The binder covered a patch of β-strands and surrounding loops on a thioesterase family protein from Bacteroidales, a surface mixing aromatic rings, prolines and polar groups. All structures and binding effects described here were computational predictions, and none was measured.

Target sequence: MTNLKAFQDYYPEAFGHCFGCGAENPHGLHIKSYWNDDANDATIAFYTPQPYHTGGYPGYVYGGLIAAILDCHGNGTAAAAGYRFHGRAMGSLPALRYVTASLQLDYLKPTPMGMTLELHARILEVTARKVRMELWLTAAGVVTVKAQMVSVALPPSP

Starting binder, a 65-residue minibinder: GKEYPLVATKKKLKKAMKGMSPKNKKRFLAAQKEYEATPEYKALRKKQRKINKRRRKNGYEVEDD

The predicted pose of the binder on its target:
């Protein structure tokens, strides 16, 4: 099924305040994640850092920003995986909400500024409450950062 | 004065999109276009042109942006 809305577009407005991806946060990065139709259990997002997102050396992206955008792509991926695992339509009630239990990053190469980055995830395991995935970031086809992530479902809200 | 470009060149953007599905290419370009519409990008592009002009005057090869 091809979906034109990003995973984060299905978040309830009450939960749209995330700095990384929340539509209701005007200062947010607004990460938008999608199924990558060409691969099983793979997702993708595209993001272009602003010039003020530099690390300590000009021309390279701040490592903390990289963690933030991969975290948000990862939790979006977890939501999509969770809804699919339960056989539910994206955004259906009661809302499935995921938070980061662990995020482990390996910074392999400096990530250059000035171009759109690809954020990738591959889902490795899904249970009723947990999604485990690998993540990676590419700049011009070069993998610069890899990560392992576990996201866990929050208890149902009233 | 940096050797690496302050903005992505057309060649580098084409390389990044090589092999993408049409859907992912649209998404990539939408993100890039949004960034290129910012005052911050426009300032960097102006600065890059000035750097490129100086480098050409001094005999260096410069990739088009």
């Amino acid at each position: 099924m091809t979906n034109l809305k990003a995973f984060q577009d299905y978040y309830p407005e009450a939960f749209g305040h995330c700095f990384g991806c929340g539509a209701e946060n005007p200062h947010g990065l607004h990460i938008k994640s999608y199924w990558n139709d060409d691969a099983n259990d793979a997702t993708i997002a595209f993001y272009t850092p602003q010039p003020y997102h530099t690390g300590g050396y000009p021309g390279y992206v701040y490592g903390g920003l990289i963690a933030a955008i991969l975290d948000c792509h990862g939790n979006g991926t977890a939501a999509a995986a969770g809804y699919r695992f339960h056989g539910r339509a994206m955004g259906s009630l009661p809302a499935l909400r995921y938070v980061t239990a662990s995020l482990q990053l390996d910074y392999l190469k400096p990530t250059p500024m000035g171009m759109t980055l690809e954020l990738h995830a591959r889902i490795l395991e899904v249970t009723a409450r947990k999604v485990r995935m690998e993540l990676w970031l590419t700049a011009a086809g070069v993998v610069t950062v890899k990560a392992q992530m576990v996201s866990v479902a929050l208890p149902p809200s009233p | 004065g940096k050797e690496y470009p302050l903005v992505a060149t057309k060649k580098k953007l084409k390389k990044a999109m090589k092999g993408m599905s049409p859907k992912n290419k649209k998404r990539f370009l939408a993100a890039q276009k949004e960034y290129e519409a910012t005052p911050e990008y426009k300032a960097l592009r102006k600065k890059q042109r000035k750097i490129n002009k100086r480098r050409r005057k001094n005999g260096y090869e410069v990739e088009d942006d």

The first step made two substitutions in the binder's second helix, F28Y and A31H. Phe28 had rested against target Phe46 and Thr116, while Ala31 touched target Phe46 and hydrogen-bonded through its backbone to Thr48. The pair was computed to be favorable and was carried forward. Both new rings lay against target Phe46 and Thr116, and Tyr28 also reached Glu118 and hydrogen-bonded to the Thr116 backbone. Fuller coverage of this patch probably outweighed the lost Thr48 bond.

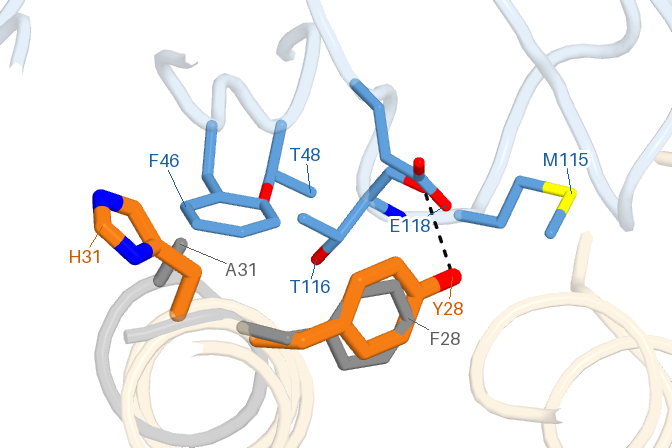
F28Y and A31H beside target Phe46, Thr116 and Glu118, with old side chains in gray, new ones in orange and target residues in blue. The close-ups each come from a single predicted structure, whose polar contacts are dashed; only those that persist from model to model count as bonds in the text.

Next, L44Q replaced a third-helix leucine that touched target Pro51. This was computed to be favorable and joined the best design so far. Gln44 kept the contact, and binder Tyr35 gained contacts with target Gln50 and Pro51. A polar amide may suit this edge of the interface better than leucine.

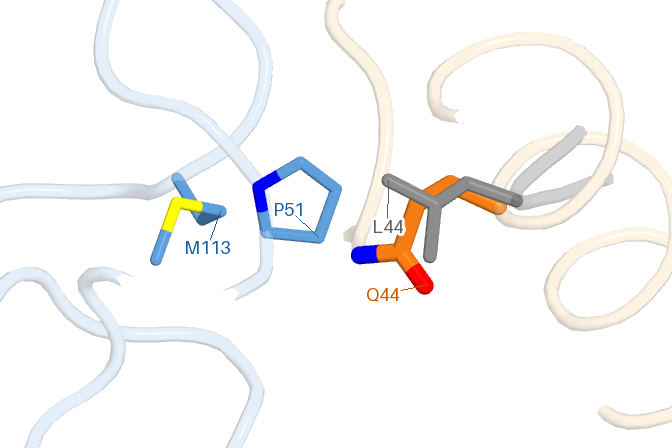
L44Q near target Pro51 and Met113.

Y28F removed the hydroxyl from the binder tyrosine lying against target Phe46, Thr116 and Glu118. The computed effect was neutral, so tyrosine stayed. Phenylalanine still touched target Phe46 and Thr116 but lost the Glu118 contact and the hydrogen bond. The hydroxyl therefore seemed dispensable, hinting that the earlier gain owed more to position 31.

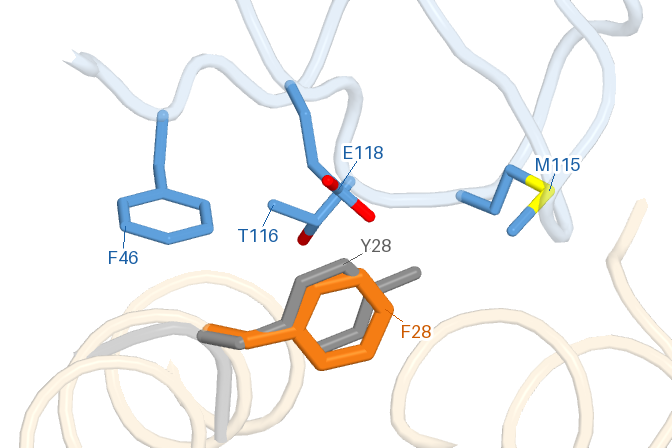
Y28F beside target Phe46, Thr116 and Glu118.

At the same position, Y28Q exchanged the ring bridging target Phe46 and Thr116 for a flexible amide. It was computed to be strongly unfavorable and was dropped. The binder no longer had a reliably predicted placement. Since both tyrosine and phenylalanine had served, the aromatic surface was probably what mattered.

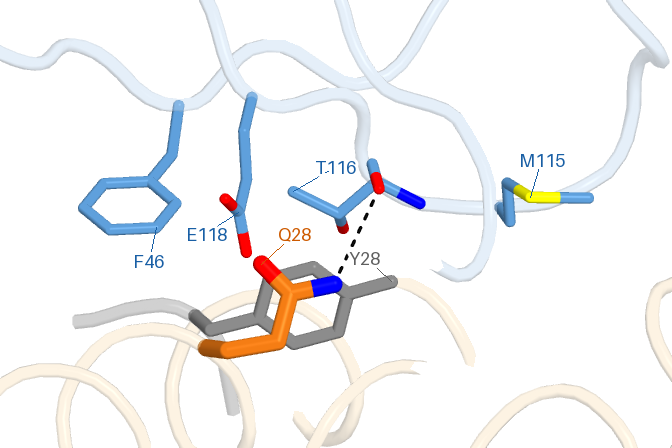
Y28Q near target Phe46, Thr116 and Glu118.

G19Y and R27W came together. Binder Gly19, in a loop, had no lasting target contact, while Arg27 lay along target Tyr34 and Phe46. The combination was computed to be highly unfavorable and was discarded. Again the binder's position became uncertain. Losing glycine's flexibility or crowding the interface with tryptophan could each have been responsible.

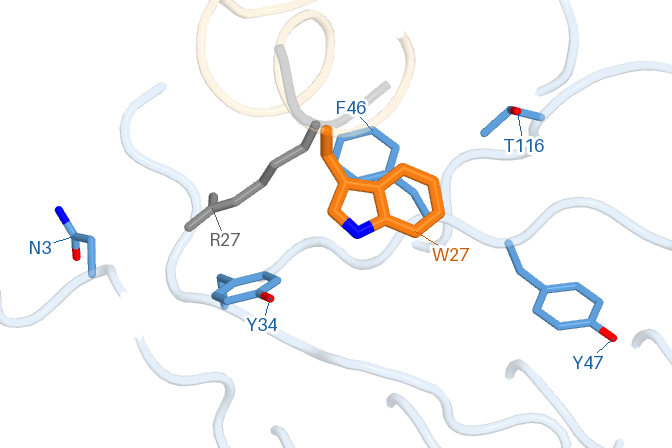
R27W laid onto the earlier design's pose, near target Tyr34 and Phe46.

The following step paired N24T with Y35F. Binder Asn24 had hydrogen-bonded to target Asn36 and touched Ile44 and Phe46; binder Tyr35 met target Thr48, Gln50, Pro51 and Gly114. These substitutions were computed to be strongly unfavorable and were not kept. Thr24 bonded to target Asp37 instead and lost Ile44, while Phe35 lost Gln50 and Pro51. Shorter reach at either position may explain the cost.

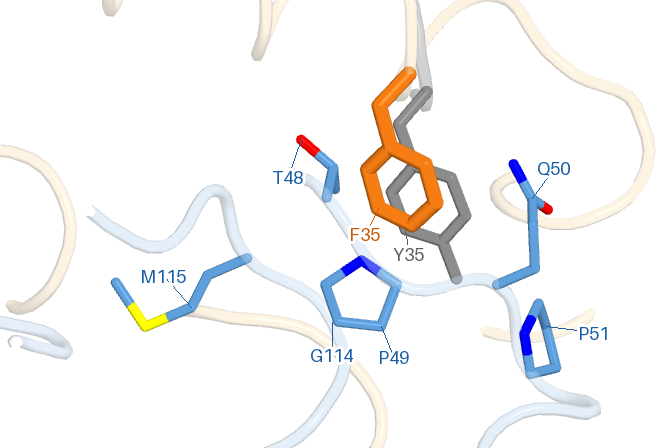
Y35F among target Thr48, Gln50, Pro51 and Gly114.

In the binder's N-terminal loop, Y4F and L6F altered residues touching target Tyr60 and Pro58, respectively. The result was computed to be unfavorable, and both were set aside. Phe4 made no consistent contact, and Phe6 lay against target Pro51, Thr54 and Met113. The new contacts apparently did not repay the loss of the old ones.

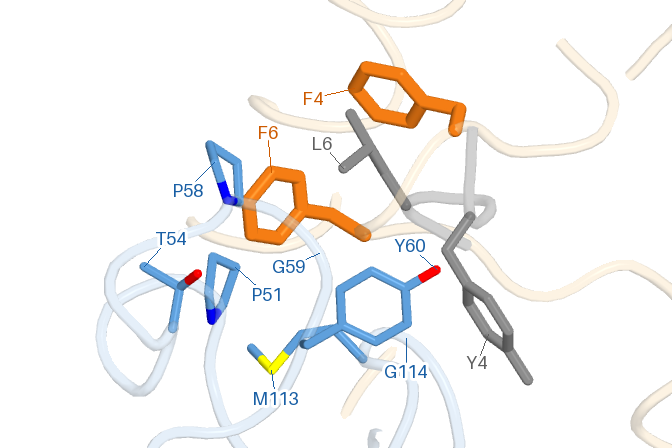
L6F and Y4F near target Pro51, Pro58, Tyr60 and Met113.

H31F changed the binder histidine resting on target Phe46 and Thr116. It was computed to make little difference, and histidine remained. Phenylalanine touched the same residues, suggesting that a flat ring counted for more here than histidine's polarity.

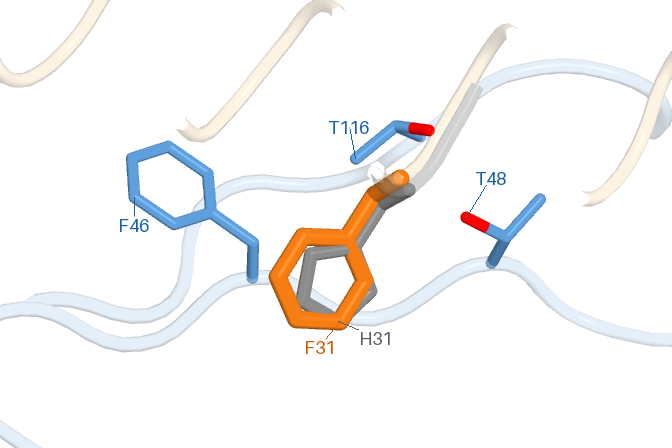
H31F beside target Phe46, Thr48 and Thr116.

K15R was then combined with N24Q. Binder Lys15 had touched target Ala140, and Asn24 had engaged target Asn36, Ile44 and Phe46. Computed to be unfavorable, the pair went no further. Arg15 preserved its contact, while Gln24 kept the Asn36 hydrogen bond but left target Ile44 and Phe46. Asparagine may have had just the length to bond and pack at once, although neither of its replacements was tried alone.

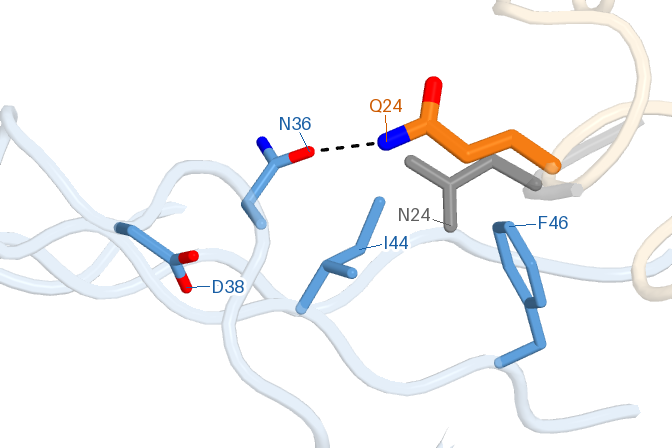
N24Q near target Asn36, Ile44 and Phe46.

K26R and R55N changed residues in the binder's second and third helices, neither in sustained contact with the target. This step was computed to be favorable, and both substitutions entered the best design so far. The new side chains also stayed clear of the target, so contacts did not explain the gain.

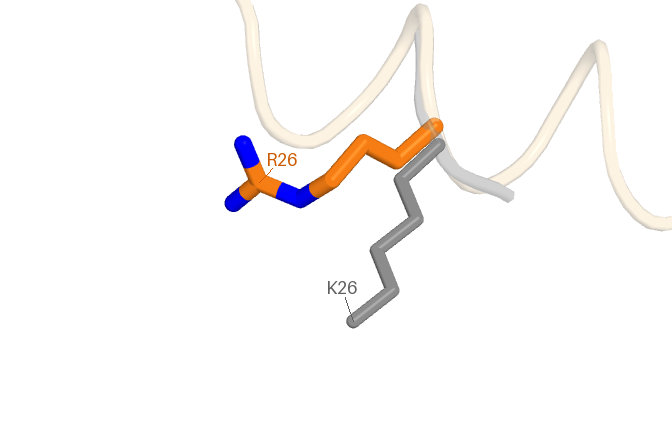
K26R, with no target residue close enough to be drawn.

S21N replaced a binder loop serine that hydrogen-bonded to target Asp37. Its computed effect was negligible, and serine was retained. Asn21 bonded to target Asp38 instead, apparently an even trade between neighboring carboxylates.

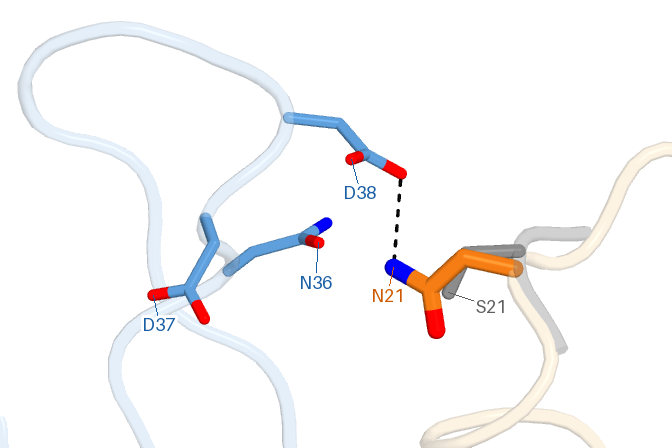
S21N beside target Asn36, Asp37 and Asp38.

Y4V shrank the binder residue that by then lay against target Tyr57 and Tyr60. The substitution was computed to be favorable and was adopted. Val4 touched target Gly59 and Tyr60, and binder Asn24 regained contact with target Ile44. A compact branched side chain may have fitted this loop more easily than an aromatic ring.

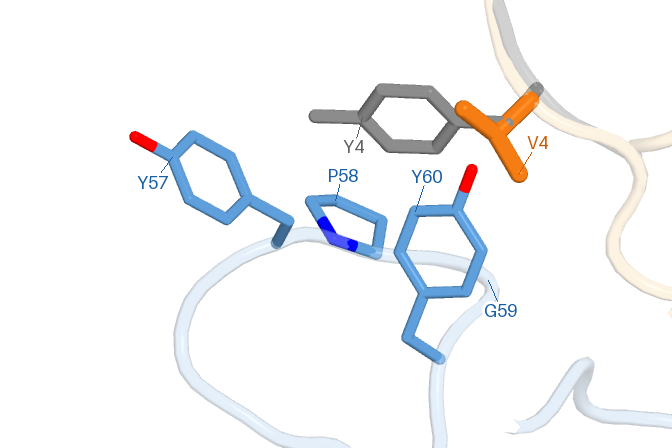
Y4V against target Tyr57, Gly59 and Tyr60.

In the binder's first helix, A16R lengthened an alanine touching target Ala140. It was computed to be very unfavorable and was rejected. Arg16 touched target Met115 and hydrogen-bonded to the Gly114 backbone, but the binder shifted, pulling its Val4 and Leu6 off target Pro58, Gly59 and Tyr60. The original arrangement probably had no room for arginine.

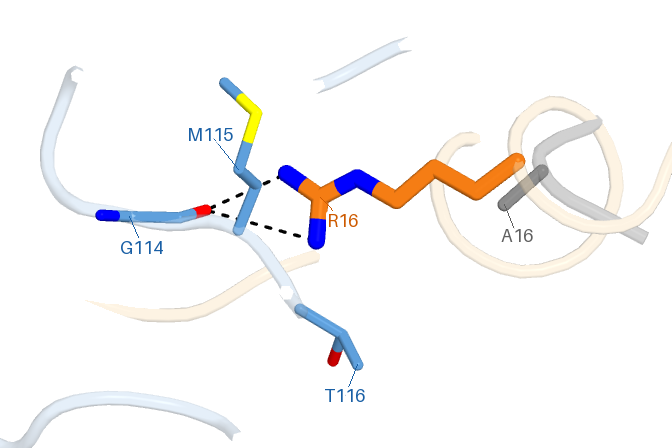
A16R near target Gly114, Met115 and Thr116, with the old binder laid onto the new pose.

L13F and M20I followed. Binder Leu13 had only grazed target Met115, while Met20 leaned on target Glu118. Together they were computed to be strongly unfavorable, and neither was kept. Phe13 made fuller contact with target Met115, but Ile20 scarcely reached Glu118. Either the added bulk or the loss of methionine's flexible reach may have hurt.

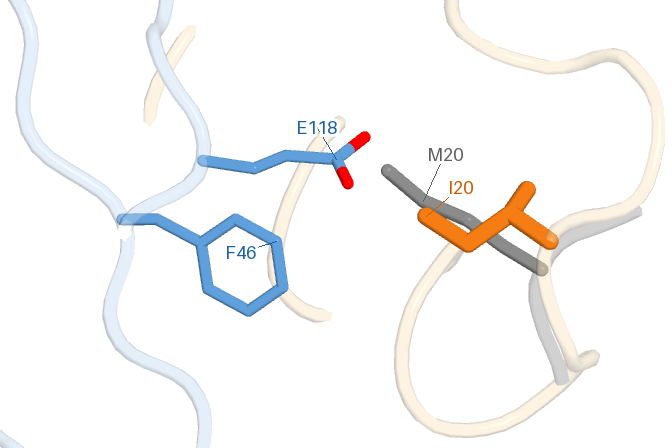
M20I near target Phe46 and Glu118.

Q44E put a charge on the binder residue touching target Pro51. The change was computed to be unfavorable, so glutamine stayed. Glu44 held the same contact, leaving charge as the likely cause: proline offers a carboxylate no partner, and binder Glu40 sat a helical turn away.

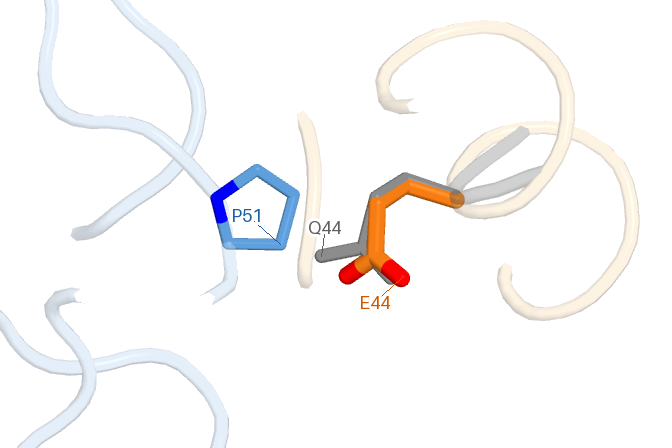
Q44E beside target Pro51.

A8Q enlarged a binder loop alanine that rested on target Met115. This was computed to be highly unfavorable and was abandoned. Gln8 kept that contact and hydrogen-bonded to the backbone of target Gly114 and Thr116, yet the binder moved and its Val4 and Leu6 lost their hold. As with A16R, making room for a longer side chain seemed to cost more than new hydrogen bonds returned.

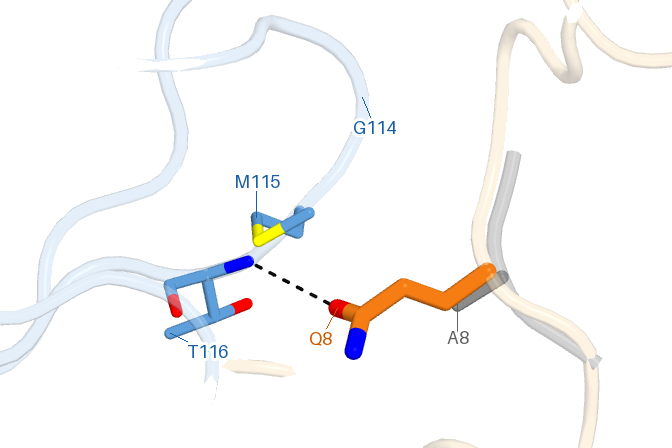
A8Q near target Gly114, Met115 and Thr116, with the old binder laid onto the new pose.

R27F was paired with E40S. Binder Arg27 had lain along target Tyr34 and Phe46, and Glu40 against target Pro51. The step was computed to be strongly unfavorable and was not adopted. Both replacements kept those contacts, and Phe27 added target Leu4, while binder Tyr28 lost target Glu118. These small differences did not readily explain so large a penalty, although both aromatic replacements of Arg27 belonged to pairs that fared badly.

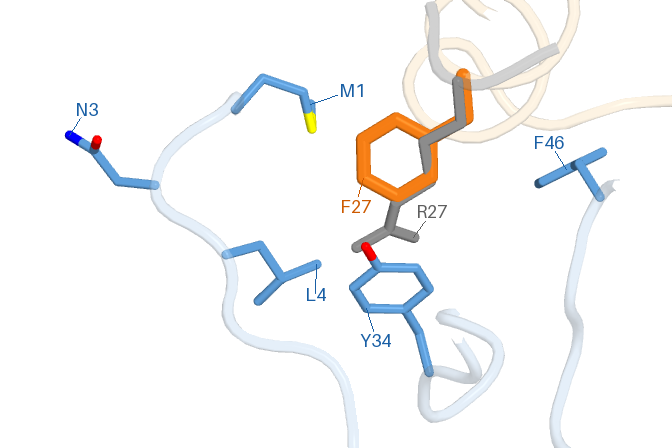
R27F near target Leu4, Tyr34 and Phe46.

The best design overall carried Y4V, K26R, F28Y, A31H, L44Q and R55N. It was computed to be far more favorable than the start, with a confidently predicted interface.

Final sequence: GKEVPLVATKKKLKKAMKGMSPKNKRRYLAHQKEYEATPEYKAQRKKQRKINKRNRKNGYEVEDD

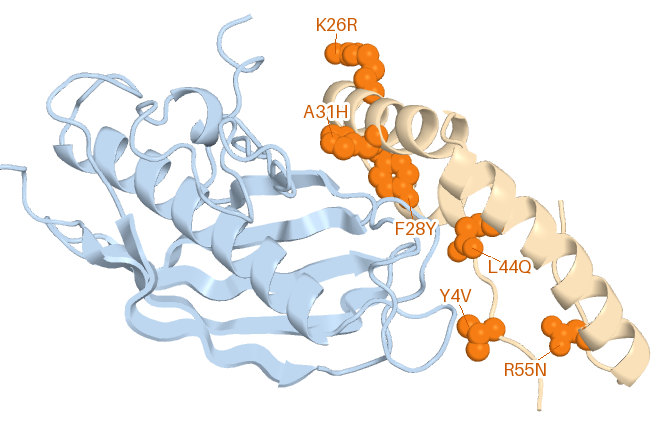
The final complex, with the target in pale blue, the binder in pale orange and side chains that differ from the start as orange spheres.

For this target, the predictions favored covering its Phe46 and Thr116 with rings from the binder's second helix: tyrosine or phenylalanine at 28, and histidine or phenylalanine at 31. Beside these, binder Gln32 hydrogen-bonded to target Thr116. They also favored keeping binder Met20, Asn24, Arg27 and Tyr35, though these were only changed in pairs. Toward the edges, they preferred a compact valine at binder position 4 against target Gly59 and Tyr60, and neutral, polar glutamine at 44 against target Pro51. They argued against trading the ring at 28 for an amide, placing a negative charge at 44, or putting long side chains at 8 and 16, where alanine let the binder sit close to target Met115 and Ala140.